Side-chain swaps in a minibinder against a ribonuclease P protein

The target is the ribonuclease P protein component from Candidatus Saccharibacteria.

Target sequence: MITRAHRFHGHGSLNYVYRHGRTVRGPLMSLRYCPNTRRETYRMAVVVSKKVNKSAVVRNRIRRRVFEAARLLEDSIQAPHDLVFTVFTETVADLPSADITRAVRAQLQQAGVVPSVRQS

Starting binder: QSFDSDAIVEEAYEFASKYLKSGIILVIWNDTPDEDVYYLTLLRYDDDNEEITDELAELDFKATDSEDDIVSRFKERVKELQ

Here is the predicted structure of the unmutated complex.
């Protein structure tokens, strides 16, 4: 459950992360990220296209599963960042949660958002 | 870059907002800073829940592409969304 404190409020903040951020690509999803030192904590969005799955129920399930994976890692996010995950495949709807968390962790580590040397 | 991002987004947004319902965002970004490939991405934004709920369209373009051609290609992509 992502609280409103961790959601993008309004359109301007989304434009900023897309214009100025960087991208980490992975097999299940990409991560667009940007440090945001003007905030006290991270913000996150999860984007799932209708091309991935036509069912809004399935897309919402995918979003919730990626949100939960990132929430489980939030204590490792030591500095505020803006994060946008874009999911490429409907298989995220049914993958074991550990596989989703592993993918999210790897991308956050590559982006420098969470420590690379830390064991979870 | 040799294109005006704000001009492209403004014209593309005017078209997309007339053709689609409200709750859209347009962004231009590039994936790799060392490459000249950019993306114009159309997103669905749910104001009530403050969430991106869909990626409706995306096209790639080069920094040297004509702004008019970029916007024209985008308009065709939006028409295909039906």
């Amino acid at each position: 459950m992502i609280t409103r404190a961790h959601r993008f409020h309004g359109h301007g903040s989304l434009n900023y992360v897309y214009r100025h951020g960087r991208t980490v690509r992975g097999p299940l999803m990409s991560l667009r990220y940007c440090p945001n030192t003007r905030r006290e904590t991270y913000r996150m969005a999860v984007v799932v296209s209708k091309k991935v799955n036509k069912s809004a129920v399935v897309r919402n399930r995918i979003r919730r599963r990626v949100f939960e994976a990132a929430r489980l890692l939030e204590d490792s996010i030591q500095a505020p960042h803006d994060l946008v995950f874009t999911v490429f495949t409907e298989t995220v709807a049914d993958l074991p949660s550990a596989d989703i968390t592993r993918a999210v962790r790897a991308q956050l580590q590559q982006a420098g958002v969470v420590p690379s040397v830390r064991q979870s | 870059q040799s294109f005006d991002s704000d001009a492209i987004v403004e014209e593309a947004y005017e078209f997309a907002s007339k053709y689609l319902k409200s709750g859209i965002i347009l962004v231009i970004w590039n994936d790799t800073p060392d490459e000249d490939v950019y993306y114009l991405t159309l997103l669905r934004y749910d104001d009530d829940n403050e969430e991106i709920t869909d990626e409706l369209a995306e096209l790639d373009f080069k920094a040297t592409d004509s702004e008019d051609d970029i916007v024209s290609r985008f308009k065709e992509r939006v028409k295909e969304l039906q």

All structures and binding effects described here are calculated, with nothing measured in the lab.

1. Swapping W29I and Y45H into the starting binder, our first reference, is computed to be unfavorable. Binder W29, on strand 1, lies against target Y18 and R32. Binder Y45, on strand 2, rests on target H11 and L14 and hydrogen-bonds to the backbone of F8 and G10. Smaller side chains probably cover these patches poorly, but the variant cannot be placed reliably.

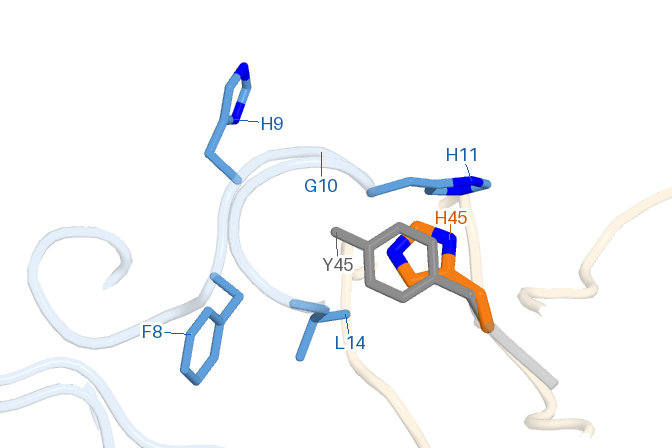
Y45H overlaid on the reference pose near target F8, G10, H11 and L14, with the old side chain gray, the new one orange and target residues blue. The close-ups each come from a single predicted structure, whose polar contacts are dashed; only those that persist from model to model count as bonds in the text.

2. L43I with E50D is expected to reduce affinity. Binder L43, on strand 2, contacts target Y18, while E50, on strand 3, forms a salt bridge with target R4 and a hydrogen bond with H9. Aspartate keeps the charge but has less reach, which may matter, although the variant's position on the target is uncertain.

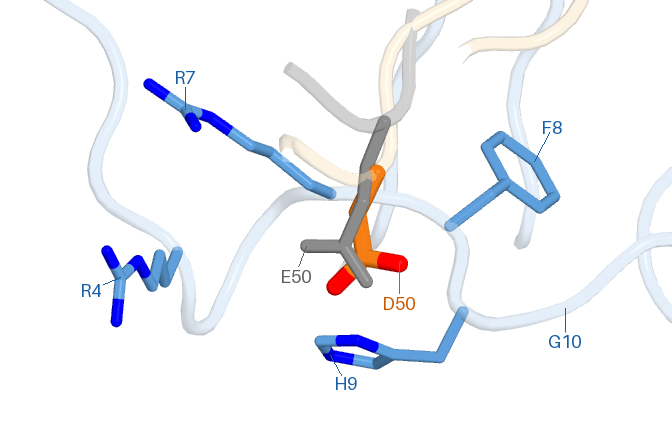
E50D near target R4, R7 and H9.

3. The pair V27S and Y45Q is computed to be unfavorable. In the reference, V27 on strand 1 sits against target N15 and Y18. No dependable binding mode emerges, but both swaps trade a good packing surface for a smaller, polar side chain, a plausible cost along this target helix.

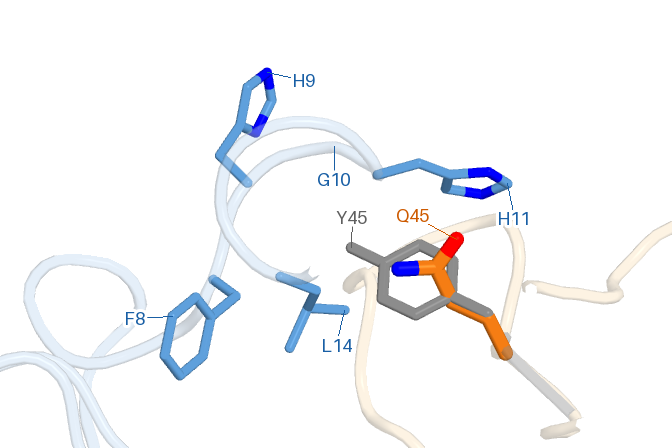
Y45Q overlaid on the reference pose near target G10, H11 and L14.

4. With D31Q and D54E, affinity is expected to fall. Binder loop residue D31 hydrogen-bonds to target T23 and pairs with R25, and D54 on strand 3 pairs with target K50. One swap removes a charge and the other moves a charge outward. Either could hurt, and the modelled complex is too uncertain to say more.

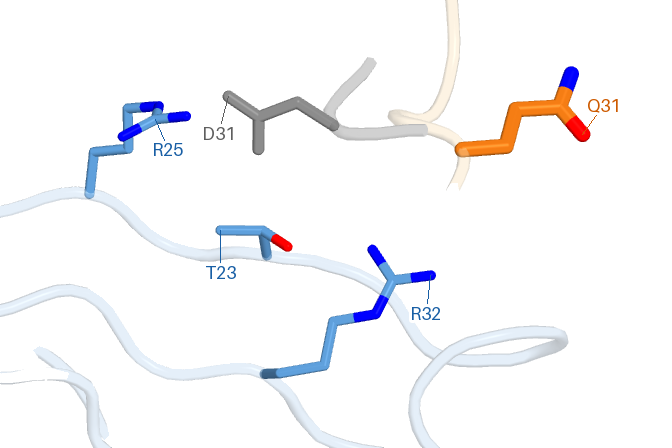
D31Q overlaid on the reference pose near target T23, R25 and R32.

5. E55L and E58S, both on strand 3, are expected to enhance affinity greatly. Binder E55 lay against target S49 and hydrogen-bonded to it through its backbone. L55 instead makes backbone-to-backbone hydrogen bonds with target V48 and K50, and its side chain meets T86. Position 58 has no lasting contact either way. Leucine may suit this uncharged patch and help the strands pair, though its effect is not isolated. The gain comes despite binder L43 leaving target Y18 and binder R44 approaching the like-charged K50 and R59. This variant becomes the reference.

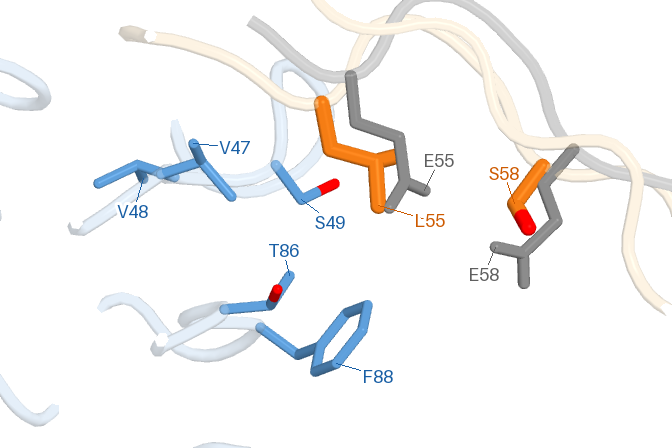
E55L and E58S, with target V48, S49, T86 and F88.

6. Combining E50D with L56M is computed to be strongly unfavorable. Binder D50 hydrogen-bonds to target H9 but lacks the salt bridge that E50 made with R4, consistent with a side chain too short for the job. On the same strand, methionine at 56 only grazes target K50, as leucine did.

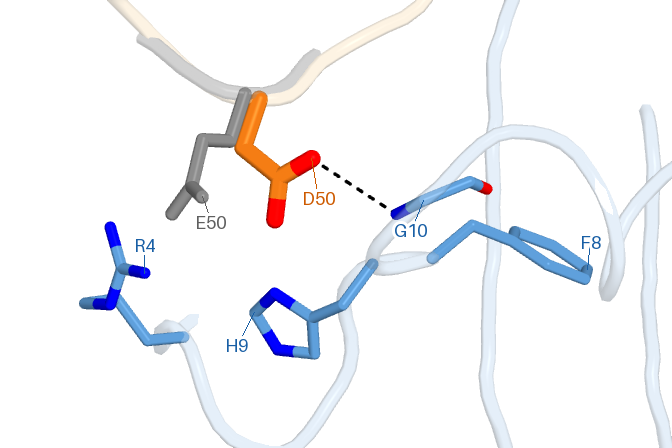
E50D with target R4 and H9.

7. I24F plus E35D is computed to be favorable. On strand 1, binder I24 had a backbone hydrogen bond to target H11, whereas F24 merely brushes that residue. Loop position 35 has no persistent contact before or after, so the benefit may be indirect. Binder D31 trades its side-chain hydrogen bond to target T23 for a backbone-to-backbone one, binder P33 settles against target R22, and binder Y39 hydrogen-bonds to target R25. Both swaps carry forward into the new reference.

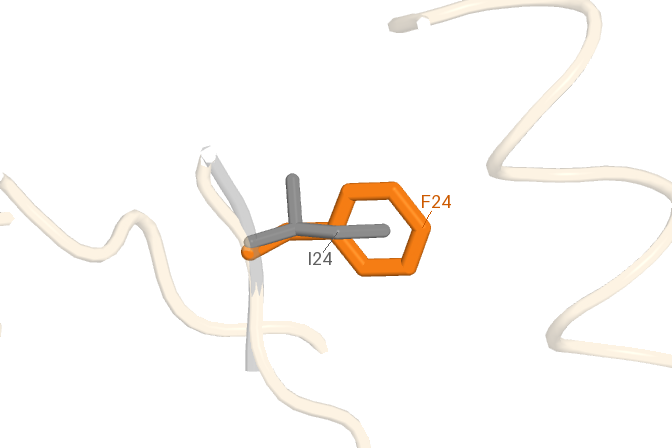
I24F, with no target residue near enough to draw.

8. For Y45N with D54E, a large drop in affinity is expected. Binder N45 gives up the tyrosine's hold on target G10, H11 and L14. Binder D54 now bridges target R59 and R63 and lies against K50, but E54 keeps only R59. Neighboring binder T53 also loses its backbone hydrogen bond to target R63. Keeping the negative charge may not be enough when its position shifts.

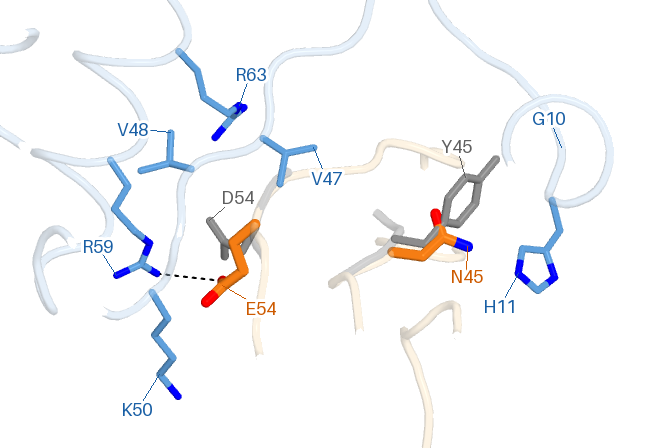
D54E and Y45N with target G10, H11, K50, R59 and R63.

9. Y39R together with D54N is computed to be very unfavorable. The complex cannot be modelled with confidence, but electrostatics suggests a reason. Arginine on binder strand 2 replaces a hydrogen-bond partner of target R25 with a like charge, and asparagine neutralizes the partner of target R59 and R63.

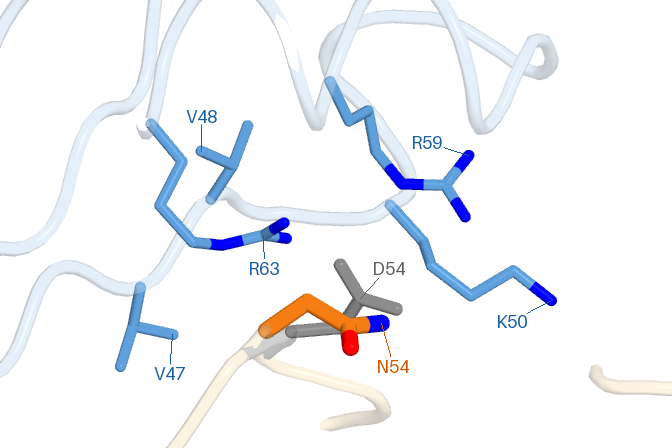
D54N overlaid on the reference pose near target K50, R59 and R63.

10. P33A and E50L are expected to reduce affinity sharply. In the binder loop, A33 loses the proline's contact with target R22, and nearby D31 loses its backbone pairing with target T23. Binder L50 still touches target H9, but its side chain can neither hydrogen-bond to it nor pair with R4. Both sites plausibly contribute.

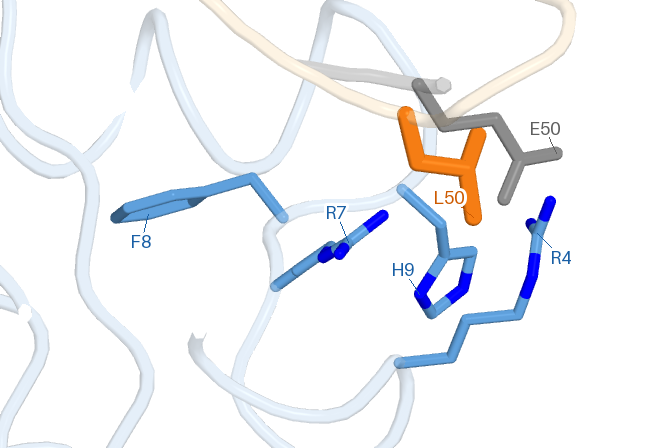
E50L with target R4, R7 and H9.

11. The variant carrying Y45W and E51R is computed to be highly unfavorable. Binder W45 covers target F8 as well as G10, H11 and L14, yet lacks the hydrogen bond to the G10 backbone. On strand 3, E51 only skimmed target R7 and F67, and R51 finds no stable partner. Binder T53 also loses its backbone pairing with target V48. The bulkier ring or the added positive charge may be displacing that strand.

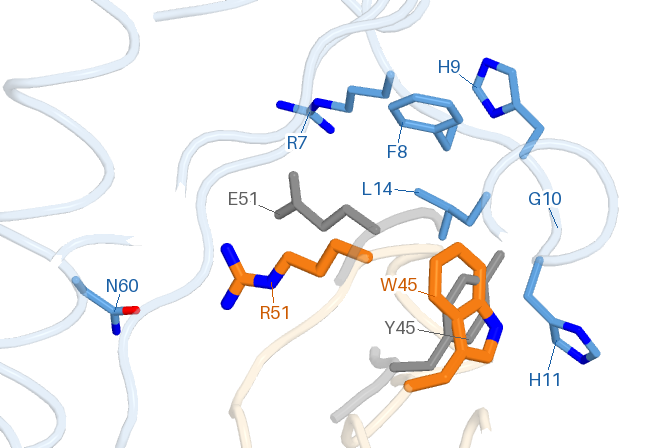
Y45W and E51R with target R7, F8, G10, H11 and L14.

12. A steep loss of affinity is expected from F24W with N30H. Binder W24 remains at the fringe of target H11, and loop residue H30 keeps the backbone hydrogen bond that N30 made to target R32. The contacts do not explain this result.

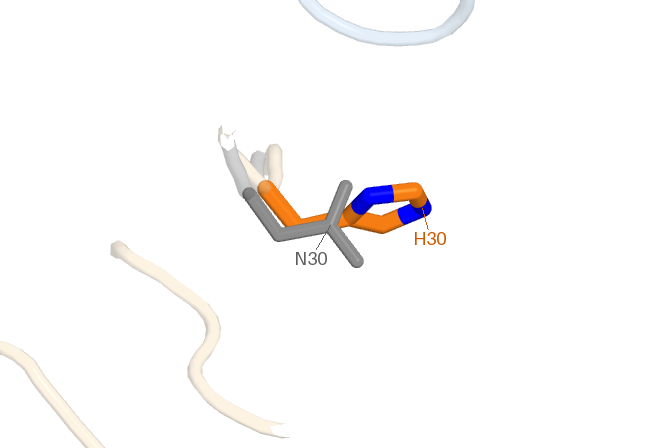
N30H, with no target residue within drawing range.

13. D31Q paired with Y45N is computed to be strongly unfavorable. The variant's placement is unreliable, so its contacts are unknown. Glutamine cannot replace binder D31's salt bridge to target R25, and asparagine offers little of the surface that binder Y45 lays over target H11 and L14, so separate anchors probably weaken together.

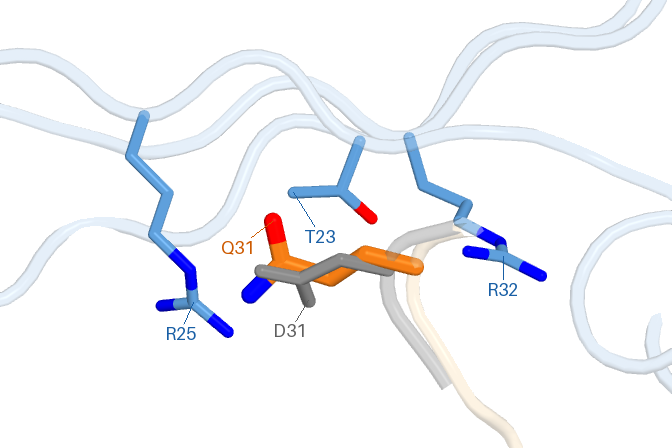
D31Q overlaid on the reference pose beside target T23, R25 and R32.

14. Introducing F24Y and L55Y is expected to reduce affinity considerably. Binder position 24 stays marginal to target H11. Binder L55 touches target S49 and F88 in this reference, while Y55 lies against V47, S49 and T86 and loses the backbone pairing with V48 and K50. Binder T53 unpairs from target V48 too. The larger ring may prevent the strands from lining up.

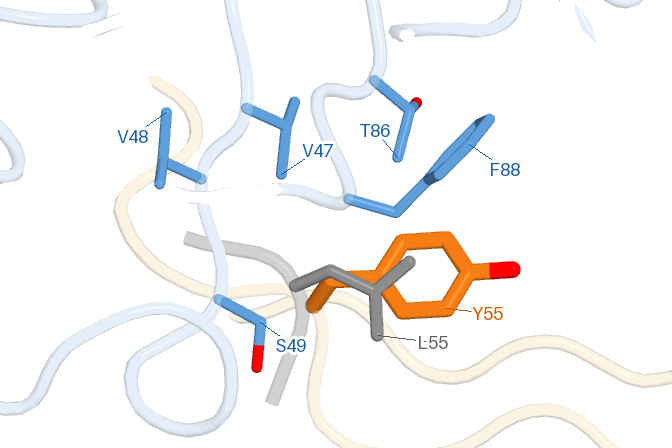
L55Y with target V47, V48, S49, T86 and F88.

15. The conservative pair Y45F and I52V is computed to be unfavorable. Binder F45 retains contact with target G10, H11 and L14 but has no hydroxyl to bond to the G10 backbone. On strand 3, V52 still meets target L14 and V47 but no longer reaches target A45, as isoleucine did. Each swap removes one small group, and either could account for the penalty.

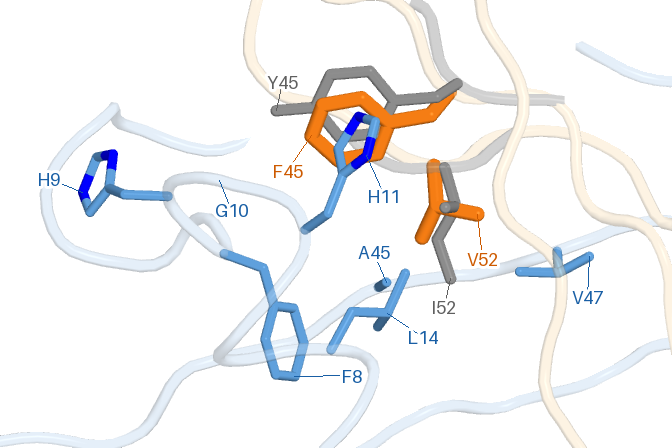
I52V and Y45F with target G10, H11, L14, A45 and V47.

16. With T32Y and Y45M, affinity is expected to decrease. Binder loop position 32 skims target R22, and tyrosine adds only a glancing touch on T23. Binder M45 holds target H11 and L14 but loses G10, and binder E50 loses its hydrogen bond to target H9. Like phenylalanine, methionine seems to supply the packing without the polar anchor.

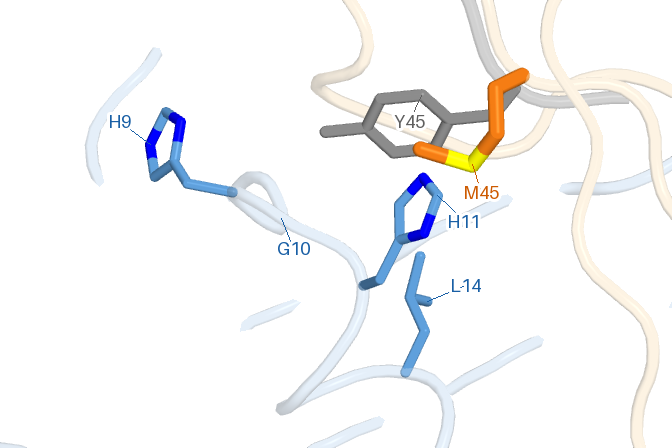
Y45M with target G10, H11 and L14.

17. D31T combined with D54R is computed to be very unfavorable. No trustworthy arrangement is found. The binder loses the acid that pairs with target R25 and places a positive charge where target K50, R59 and R63 cluster, so lost attraction and new repulsion are likely causes.

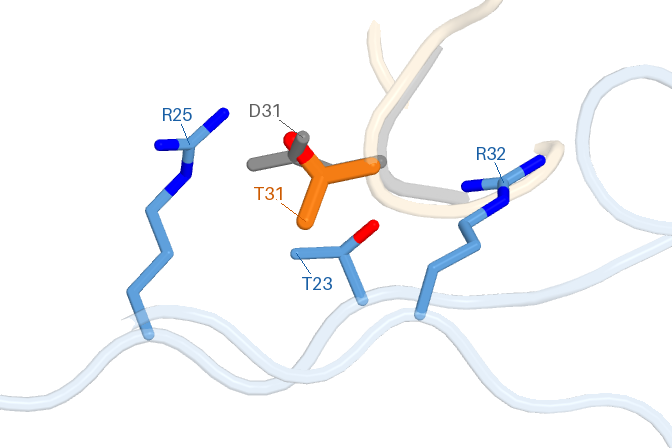
D31T overlaid on the reference pose near target T23, R25 and R32.

18. P33A with E50P is expected to reduce affinity markedly. Binder A33 leaves target R22 and only grazes R25, and D31 again loses its backbone pairing with target T23. Binder P50 abandons target R4 and H9, while nearby I52 comes away from target L14 and A45. Proline has no backbone NH and may distort strand 3, beyond removing the charge.

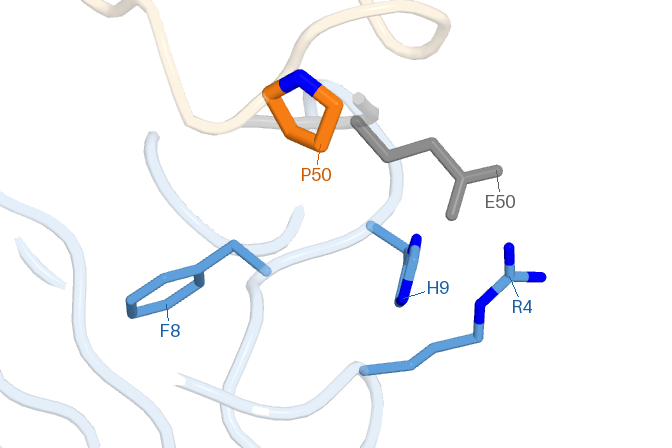
E50P with target R4, F8 and H9.

19. Y39L and L56P are computed to be strongly unfavorable. Leucine cannot make binder Y39's hydrogen bond to target R25. Proline replaces binder L56, which lies against target K50, and could disturb the backbone pairing next door at 55. These remain inferences, since the variant has no well-defined position on the target.

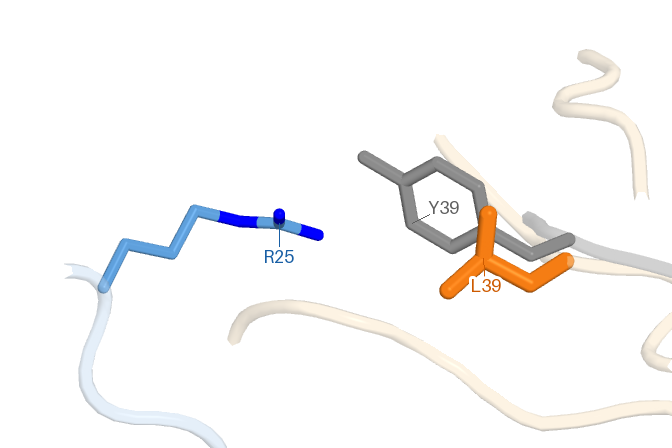
Y39L overlaid on the reference pose near target R25.

The best design overall is variant 7, which carries I24F, E35D, E55L and E58S. Its interface is modelled with confidence, and its predicted binding is much better than the starting binder's.

Final binder: QSFDSDAIVEEAYEFASKYLKSGFILVIWNDTPDDDVYYLTLLRYDDDNEEITDLLASLDFKATDSEDDIVSRFKERVKELQ

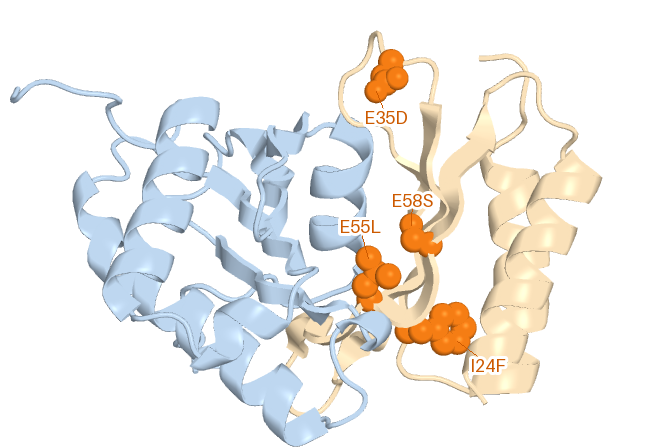
The whole final complex, with the target pale blue, the binder pale orange and side chains that differ from the start as orange spheres.

What does this target want? Every variant changes two residues, so preferences at single positions are inferred. The predictions favor a binder whose strand 3 pairs backbone to backbone with target V48 and K50, through T53 and L55. They favor leucine at binder 55, and isoleucine at 52 to reach target L14, A45 and V47. At binder 45 they favor tyrosine, which both covers target H11 and L14 and hydrogen-bonds to the G10 backbone. Binder V27, W29 and L43 supply nonpolar surface around target Y18.

The target's positive charges call for acids of suitable length on the binder: glutamate at 50 for target R4, aspartate at 54 for R59 and R63, and aspartate at 31 for R25. Binder P33 and Y39 support that last region through target R22 and R25. The predictions argue against neutralizing or resizing those acids, adding arginine near the target's basic residues, putting proline into strand 3, and enlarging the side chains at binder 45 or 55.